The target was a PqqD family protein from Bacteroidia.

Target sequence: MDIETLYKLKSRFATLSIGSELILVPITANVAKMNELFTLNETGKFIWENIKENTTVLDLENSMIETFSVDNITAKRDIDLFLNKLATIFGQ

Starting nanobody, numbered sequentially rather than by an antibody scheme: QLQLVESGGGLVQAGGSLRLSCTASGSSYGMGWFRQGPGKEREFVAYINPSNGKPYYADSVKGRFTISRDNAKNTLYLQMNSLKSEDTAVYYCAAIVKDGRVHLVWGKGTRVTVSS

Computed backbone of the complex, before any changes:
């Protein structure tokens, strides 16, 4: 899943913060498996909240490095894992 | 164990109104309404964010339905106005709970029938 697709997906969910996690509450009838909740961990919550219309992968990497004090290899890997997980759950 | 009890369903003519209630036996992280029409899958109707009170609605009910919550009574409401035959469904209250993982707890449902 690319970042532009993720940005457009955000409108299909309301969000609820529980501790360091973010709960995605489906709010459209056309989202697959509307009767299930999706939970993002702290890293996923940060990525979700920092994607805006024109956000690039580099913007996210830099934000993650600053926020989590990780190197760029770790930031790239965590972003890729997050986007791949969402693609699996939502079918791309 | 959190329990949800819905009430307020019934038979109503098209254009009429009903108010659904859902009383929770304890605390939850948020509550909403879903429905299942004849031969259809369960679908989202409305949700209210517990932190800021912001409501969310399915497009099919926007402008006609209003979700609200009375925190003192642990009760969720759905005011349904301008009812249509396609609103005929069993309406389910759902609550977000965390008991190791985050999941939904469901009520048994209340039936709404809209006659034309």
């Amino acid at each position: 899943m690319d970042i532009e697709t993720l940005y457009k997906l955000k409108s299909r969910f309301a969000t609820l913060s529980i501790g360091s996690e973010l709960i995605l509450v489906p709010i459209t009838a056309n989202v697959a498996k509307m009767n299930e909740l999706f939970t993002l961990n702290e890293t996923g919550k940060f990525i979700w909240e920092n994607i805006k219309e024109n956000t690039t992968v580099l913007d996210l990497e830099n934000s993650m490095i600053e926020t989590f004090s990780v190197d760029n290899i770790t930031a790239k890997r965590d972003i890729d894992l997050f986007l791949n997980k969402l693609a699996t759950i939502f079918g791309q | 164990q959190l329990q949800l009890v819905e009430s307020g369903g019934g038979l109503v003519q098209a254009g009429g109104s009903l108010r659904l209630s859902c009383t929770a036996s304890g605390s939850s992280y948020g509550m909403g309404w879903f429905r299942q029409g004849p031969g259809k899958e369960r679908e989202f109707v409305a949700y209210i964010n517990p932190s800021n009170g912001k409501p969310y609605y399915a497009d099919s009910v926007k402008g006609r339905f209003t979700i609200s919550r009375d925190n003192a009574k642990n009760t969720l409401y759905l005011q349904m106005n301008s009812l249509k035959s396609e609103d005929t469904a069993v309406y389910y209250c759902a609550a977000i709970v965390k008991d190791g993982r985050v999941h939904l707890v469901w009520g048994k449902g209340t039936r709404v029938t809209v006659s034309s």

All structures and outcomes described here were predicted by a model, and none was verified by experiment.

Round 1 made the binder substitutions Ile96→Asp and His103→Phe. The variant was predicted to bind worse than the starting design, which remained the current lead. Ile96 had rested against the target's Leu16 and Leu37, while His103 had no stable partner. The variant could not be placed reliably on the target, so its contacts were unknown, but putting a carboxylate between two leucines was a plausible cost.

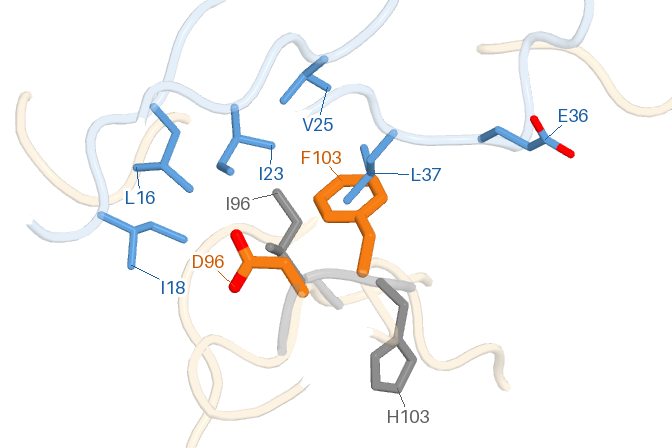
Ile96→Asp and His103→Phe laid onto the earlier pose near target Leu16 and Leu37, with old side chains gray, new ones orange and target residues blue. Only one of the repeated predictions is pictured each time, with dashes for its possible hydrogen bonds; the text goes by what most predictions agree on, which may be fewer bonds.

Round 2 tried Tyr47→Phe and Leu104→Trp, and a large predicted gain made this the current lead. Leu104 had reached only the target's Leu37, whereas the broad indole of Trp104 covered Val25, Asn35 and Leu37, and its backbone hydrogen-bonded to that of Asn35. Phe47 kept the tyrosine's contacts with target Ala14 and Val25 and added Leu16, which the binder's Pro50 and Ile96 stopped touching. Either substitution could have helped by burying more nonpolar surface.

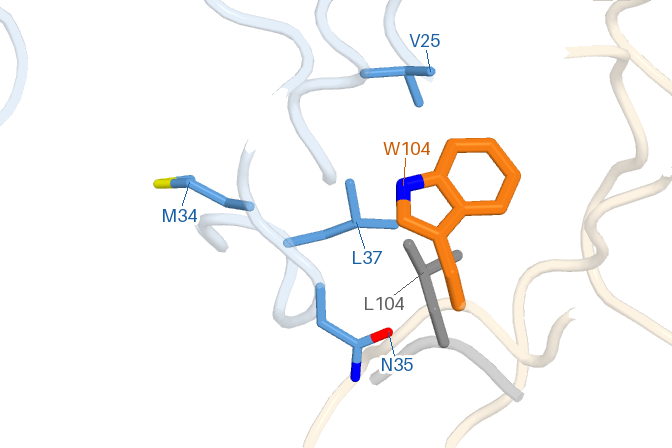
Leu104→Trp beside target Val25, Met34, Asn35 and Leu37.

In round 3, Tyr56→Phe and Arg101→Asn left predicted binding about the same and were not kept. Phe56 still met the target's Ala14 but no longer Ile27, and Asn101 gave up the arginine's packing and salt bridge with target Glu36. These lost contacts therefore seemed dispensable. A salt bridge can be worth little when water solvates the separated charges nearly as well.

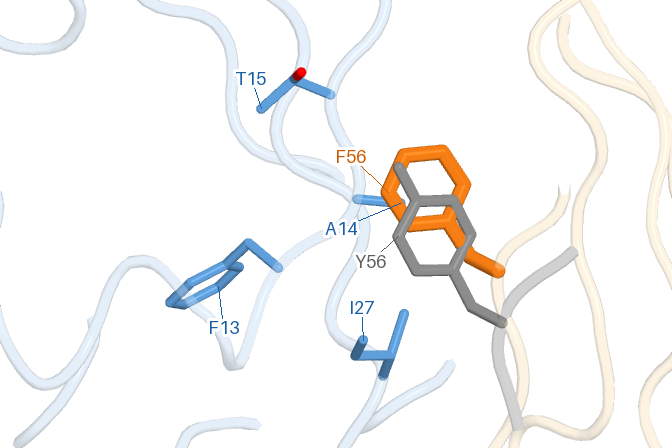
Tyr56→Phe with target Phe13, Ala14, Thr15 and Ile27.

Round 4 paired Tyr56→Met with Ile96→Thr and was strongly disfavored by the calculation. Met56 kept target Ala14 and lost Ile27, but phenylalanine had done the same without evident harm. Thr96 only grazed the target's Leu16 and Leu37, where isoleucine had packed against Leu37. The cost may have come from losing the aromatic ring at 56, from placing a smaller, more polar residue at 96, or from both.

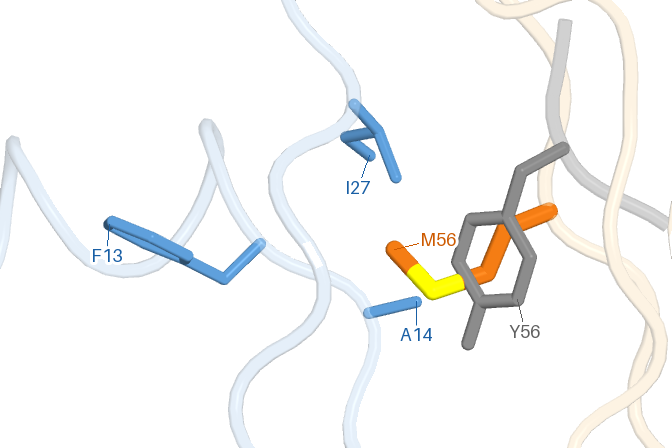
Tyr56→Met near target Phe13, Ala14 and Ile27.

Round 5 combined the reversal Phe47→Tyr with Val97→Ile. The calculation found little difference, and the current lead stayed. Tyr47 lost contact with target Leu16, which the binder's Pro50 and Ile96 picked up again, and neither residue at 97 engaged the target consistently. Since the substitution at 47 could be undone so cheaply, Trp104 was the likelier source of the gain in round 2.

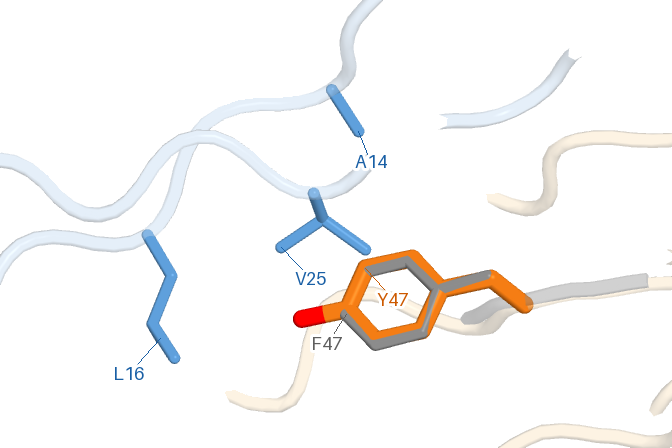
Phe47→Tyr with target Ala14, Leu16 and Val25.

Round 6 introduced Asn49→His and Tyr56→Leu, which together underperformed in silico. His49 preserved the hydrogen bond to the backbone of target Thr15, and Leu56 touched Ala14 but not Ile27. Elsewhere, the binder's Phe47 came away from target Ala14 and Val25, and Trp104 no longer packed against Asn35. A bulkier residue at 49 or a nonaromatic one at 56 may have altered how the binder sat.

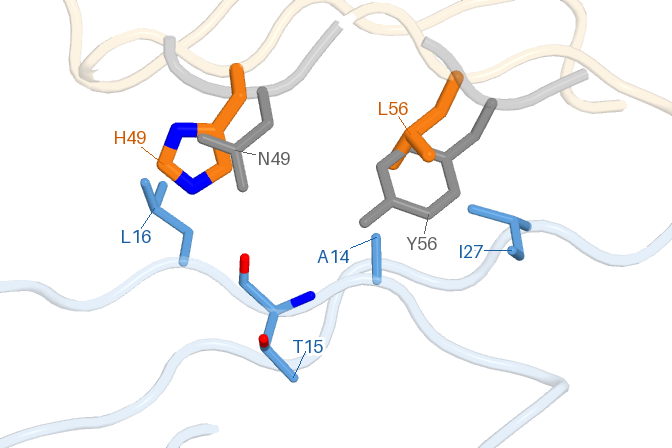
Tyr56→Leu and Asn49→His near target Ala14, Thr15, Leu16 and Ile27.

The substitutions of round 7, Lys98→Asn and Arg101→His, were expected to reduce affinity. Both salt bridges disappeared, that of Lys98 with target Glu21 and that of Arg101 with target Glu36. Asn98 merely brushed the target's Ile18, and His101 found no lasting partner. Because removing Arg101 had been tolerated in round 3, suspicion fell on the loss of Lys98, or on losing both positive charges at once.

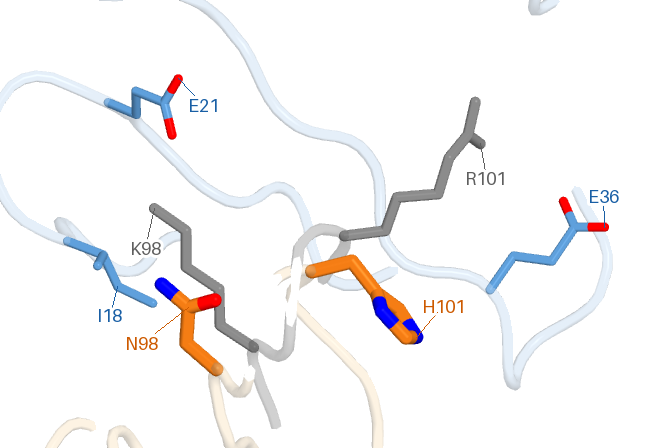
Lys98→Asn and Arg101→His with target Ile18, Glu21 and Glu36.

Round 8 brought Asn52→Asp and Ile96→Met. The pair was favored by the calculation, and the variant became the current lead. Ile96 had touched only target Leu37, while the longer, flexible methionine reached Leu16, Ile23 and Leu37. The binder's Pro50 also regained Leu16, though Phe47 lost Val25. Fuller packing was a tempting explanation, since position 52 had no persistent contact before or after, but a charge can act at a distance and this round did not separate the two.

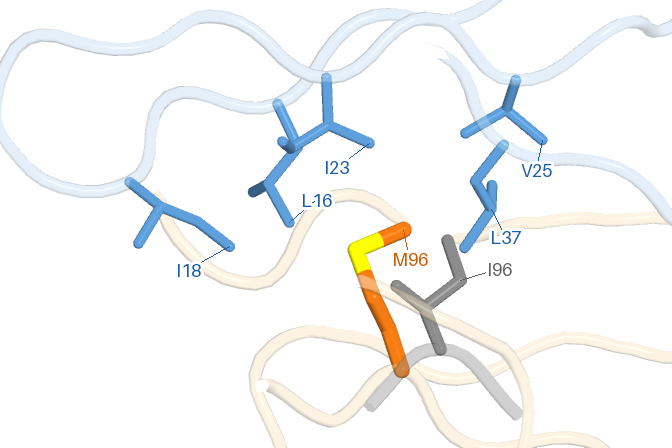
Ile96→Met among target Leu16, Ile18, Ile23, Val25 and Leu37.

In round 9, Asn49→Phe and Ser51→Met produced a predicted loss. Phe49 exchanged the hydrogen bond to the target's Thr15 backbone for packing against Ala14, Thr15 and Leu16, and Met51 lost the serine's faint contact with Leu16. Meanwhile the binder's Phe47 left Ala14, and its Pro50 and Met96 left Leu16. The new ring appeared to win its contacts at its neighbors' expense.

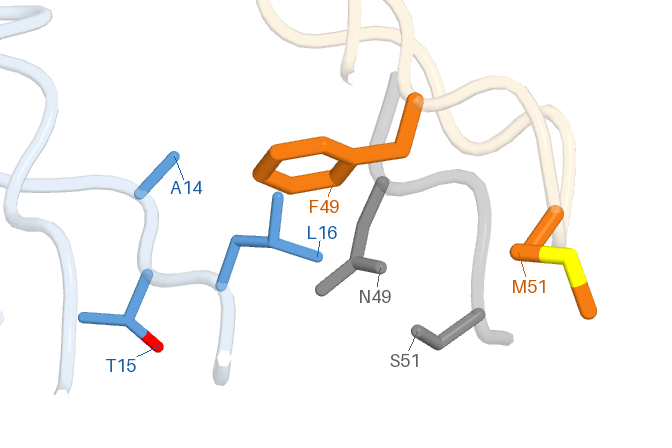
Asn49→Phe and Ser51→Met beside target Ala14, Thr15 and Leu16.

Round 10 tested His103→Val with Trp104→Leu, and the variant was predicted to bind far worse. Leucine retained target Leu37 but fell short of Val25 and Asn35, and position 103 made only glancing contacts either way. The binder's Phe44 also lost target Met34, and its Trp106 lost Asn35. A restored salt bridge from Arg101 to target Glu36 did not make up the difference. As in rounds 2 and 5, the evidence pointed to the indole at 104.

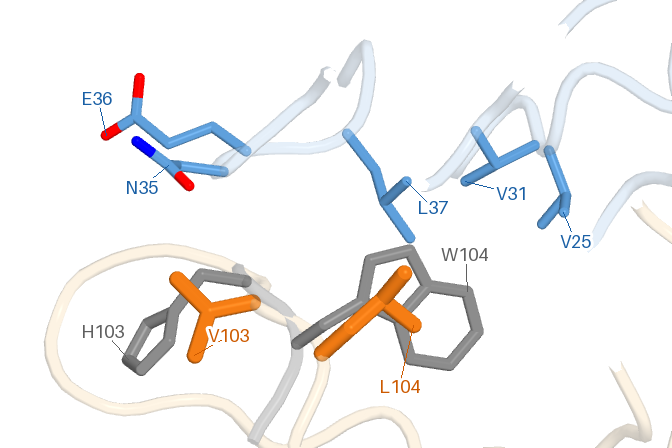
Trp104→Leu and His103→Val with target Val25, Asn35, Glu36 and Leu37.

Round 11 made Tyr56→Trp and Trp104→Ser, and it underperformed by a wide margin in silico. Trp56 extended from target Ala14 to Thr15 and Val25, but Ser104 held none of the former tryptophan's contacts. The binder's Phe34, Arg42 and Phe44 found new partners, while Phe47 lost target Ala14, Met96 lost Leu16 and Asn49 lost its hydrogen bond. Extra contacts elsewhere apparently could not replace a large side chain at 104, although Trp56 may have carried its own cost.

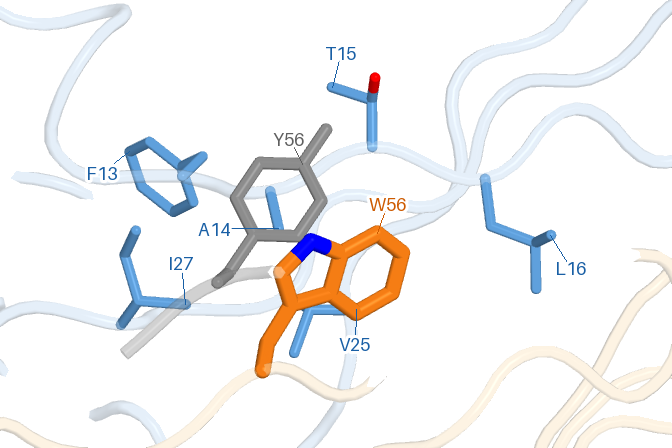
Tyr56→Trp near target Ala14, Thr15, Val25 and Ile27.

With Met96→Ile and His103→Tyr, round 12 came out about level in the calculation, and the current lead was retained. Ile96 kept only target Leu37, which Tyr103 skimmed much as histidine had. The binder's Pro50 lost target Leu16, but Phe34 gained Met34, Phe47 gained Val25, and Trp104 hydrogen-bonded to the Asn35 backbone. This weakened the case for crediting methionine alone in round 8, as either hydrophobic residue seemed serviceable at 96.

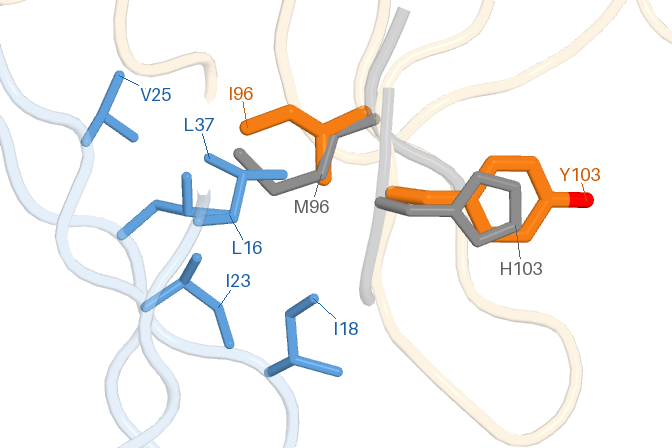
Met96→Ile and His103→Tyr with target Leu16, Ile23, Val25 and Leu37.

Round 13 combined Ser51→Lys and Trp104→His, for a large predicted loss. The model gave no dependable arrangement of the complex, so there were no new contacts to explain it. Ser51 had been marginal at target Leu16, whereas Trp104 had spanned Val25, Asn35 and Leu37. A smaller, more polar imidazole was probably a poor substitute there, though the lysine could not be excluded as a cause.

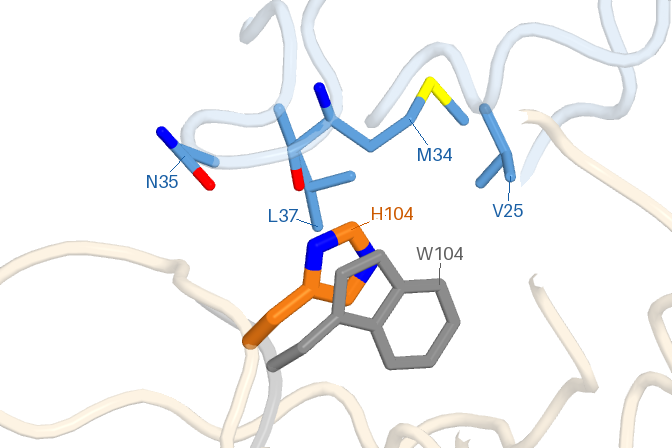
Trp104→His with target Val25, Met34, Asn35 and Leu37.

In round 14, Asn49→Asp and Pro50→Leu made no appreciable difference to predicted affinity and were set aside. Asp49 lay against target Leu16 instead of bonding to the Thr15 backbone, and Leu50 lost the proline's contact with Leu16. The binder's Tyr56 now supplied a hydrogen bond to that backbone and its Tyr29 reached Leu16, although Phe47 left Ala14. Other binder residues seemed able to take over the lost roles.

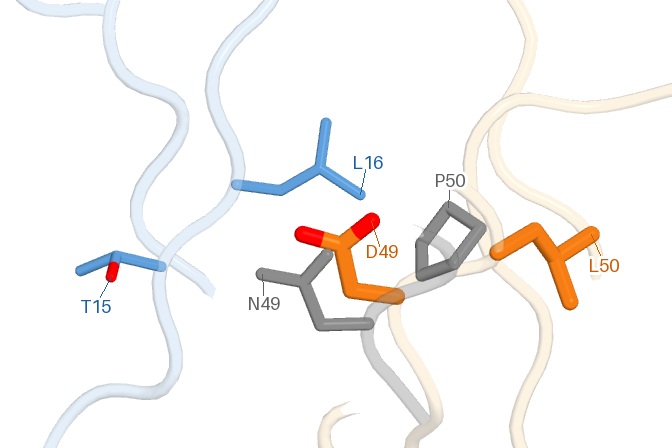
Asn49→Asp and Pro50→Leu beside target Thr15 and Leu16.

Round 15 tried Ser51→Phe and Trp104→Phe, a pair expected to reduce affinity sharply. Like leucine before it, Phe104 held target Leu37 alone, and Phe47 also lost Ala14. New packing of the binder's Phe51 against Leu16 and Phe34 against Met34 did not compensate. Aromatic character at 104 thus appeared insufficient without the reach of tryptophan's two fused rings.

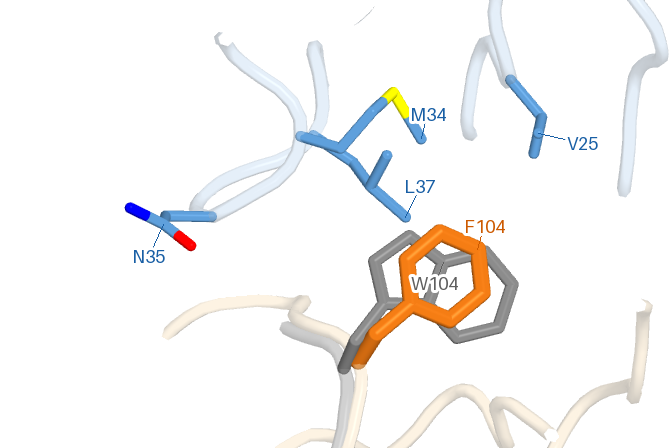
Trp104→Phe near target Val25, Met34, Asn35 and Leu37.

Round 16, with Ser51→Ile and Met96→Ile, was predicted to bind about as well as the current lead and did not replace it. Ile96 touched target Leu16 and Leu37 but not Ile23, and Ile51 had no regular contact. Isoleucine again looked adequate at 96. The tolerance of a larger residue at 51 also suggested that the losses in rounds 9, 13 and 15 owed more to positions 49 and 104.

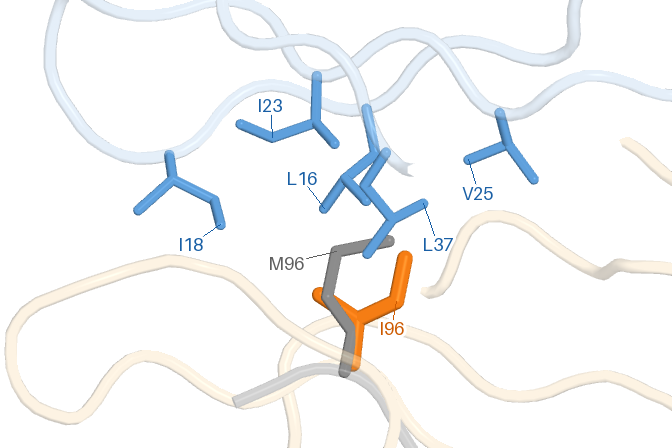
Met96→Ile among target Leu16, Ile18, Ile23, Val25 and Leu37.

Round 17 introduced Asn49→Gly and Pro50→Phe. This variant outperformed the current lead in silico and took its place. Gly49 only grazed target Leu16, Phe50 had no settled contact, and the hydrogen bond to the Thr15 backbone passed from position 49 to Tyr56. The binder's Phe47, Met96 and Val102 lost target Ala14, Leu16 and Ile18, respectively. These contacts did not explain the gain. Adding glycine and removing proline may have let the binder's backbone relax.

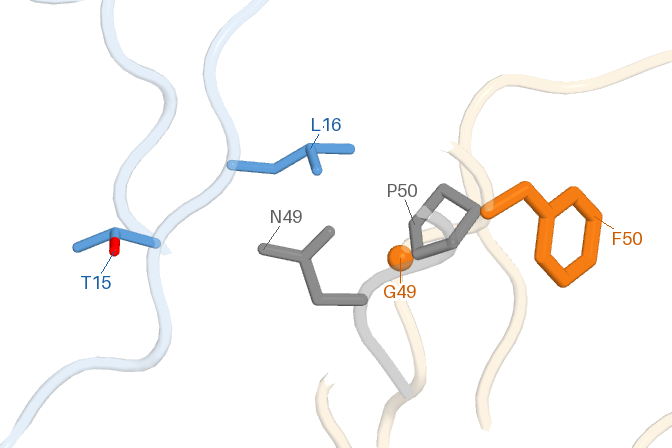
Asn49→Gly and Pro50→Phe beside target Thr15 and Leu16.

The round 17 design was the best overall and was predicted to bind far better than the start, with a confidently modelled interface. It carried Tyr47→Phe and Leu104→Trp from round 2, Asn52→Asp and Ile96→Met from round 8, and Asn49→Gly and Pro50→Phe from round 17.

Final sequence: QLQLVESGGGLVQAGGSLRLSCTASGSSYGMGWFRQGPGKEREFVAFIGFSDGKPYYADSVKGRFTISRDNAKNTLYLQMNSLKSEDTAVYYCAAMVKDGRVHWVWGKGTRVTVSS

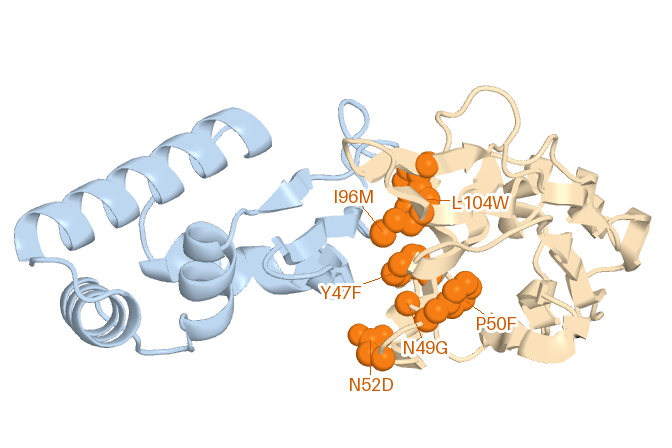
The whole final complex, with the target pale blue, the binder pale orange and side chains that differ from the start as orange spheres.

Overall, the predictions favored a binder that covered the target's nonpolar strand residues Ala14, Leu16, Ile18, Ile23 and Val25, together with the loop from Met34 to Leu37. The clearest preference was for tryptophan at binder position 104, spanning Val25, Asn35 and Leu37. Every variant that replaced it, with leucine, serine, histidine or phenylalanine, suffered a large predicted loss. At binder position 96, the calculation favored designs with methionine or isoleucine over those with aspartate or threonine.

The other preferences were more tentative, as substitutions always came in pairs. On the binder, the predictions accepted phenylalanine or tyrosine at 47 and 56, with Tyr56 able to hydrogen-bond to the target's Thr15 backbone, and disfavored variants with methionine or leucine at 56. They favored a small residue over histidine or phenylalanine at 49, and keeping Lys98 opposite target Glu21. Positions 51, 97, 101 and 103 each tolerated at least one replacement. The binder's Tyr29, Phe44, Val102 and Trp106 completed the modelled interface with aromatic or aliphatic packing, but were never varied.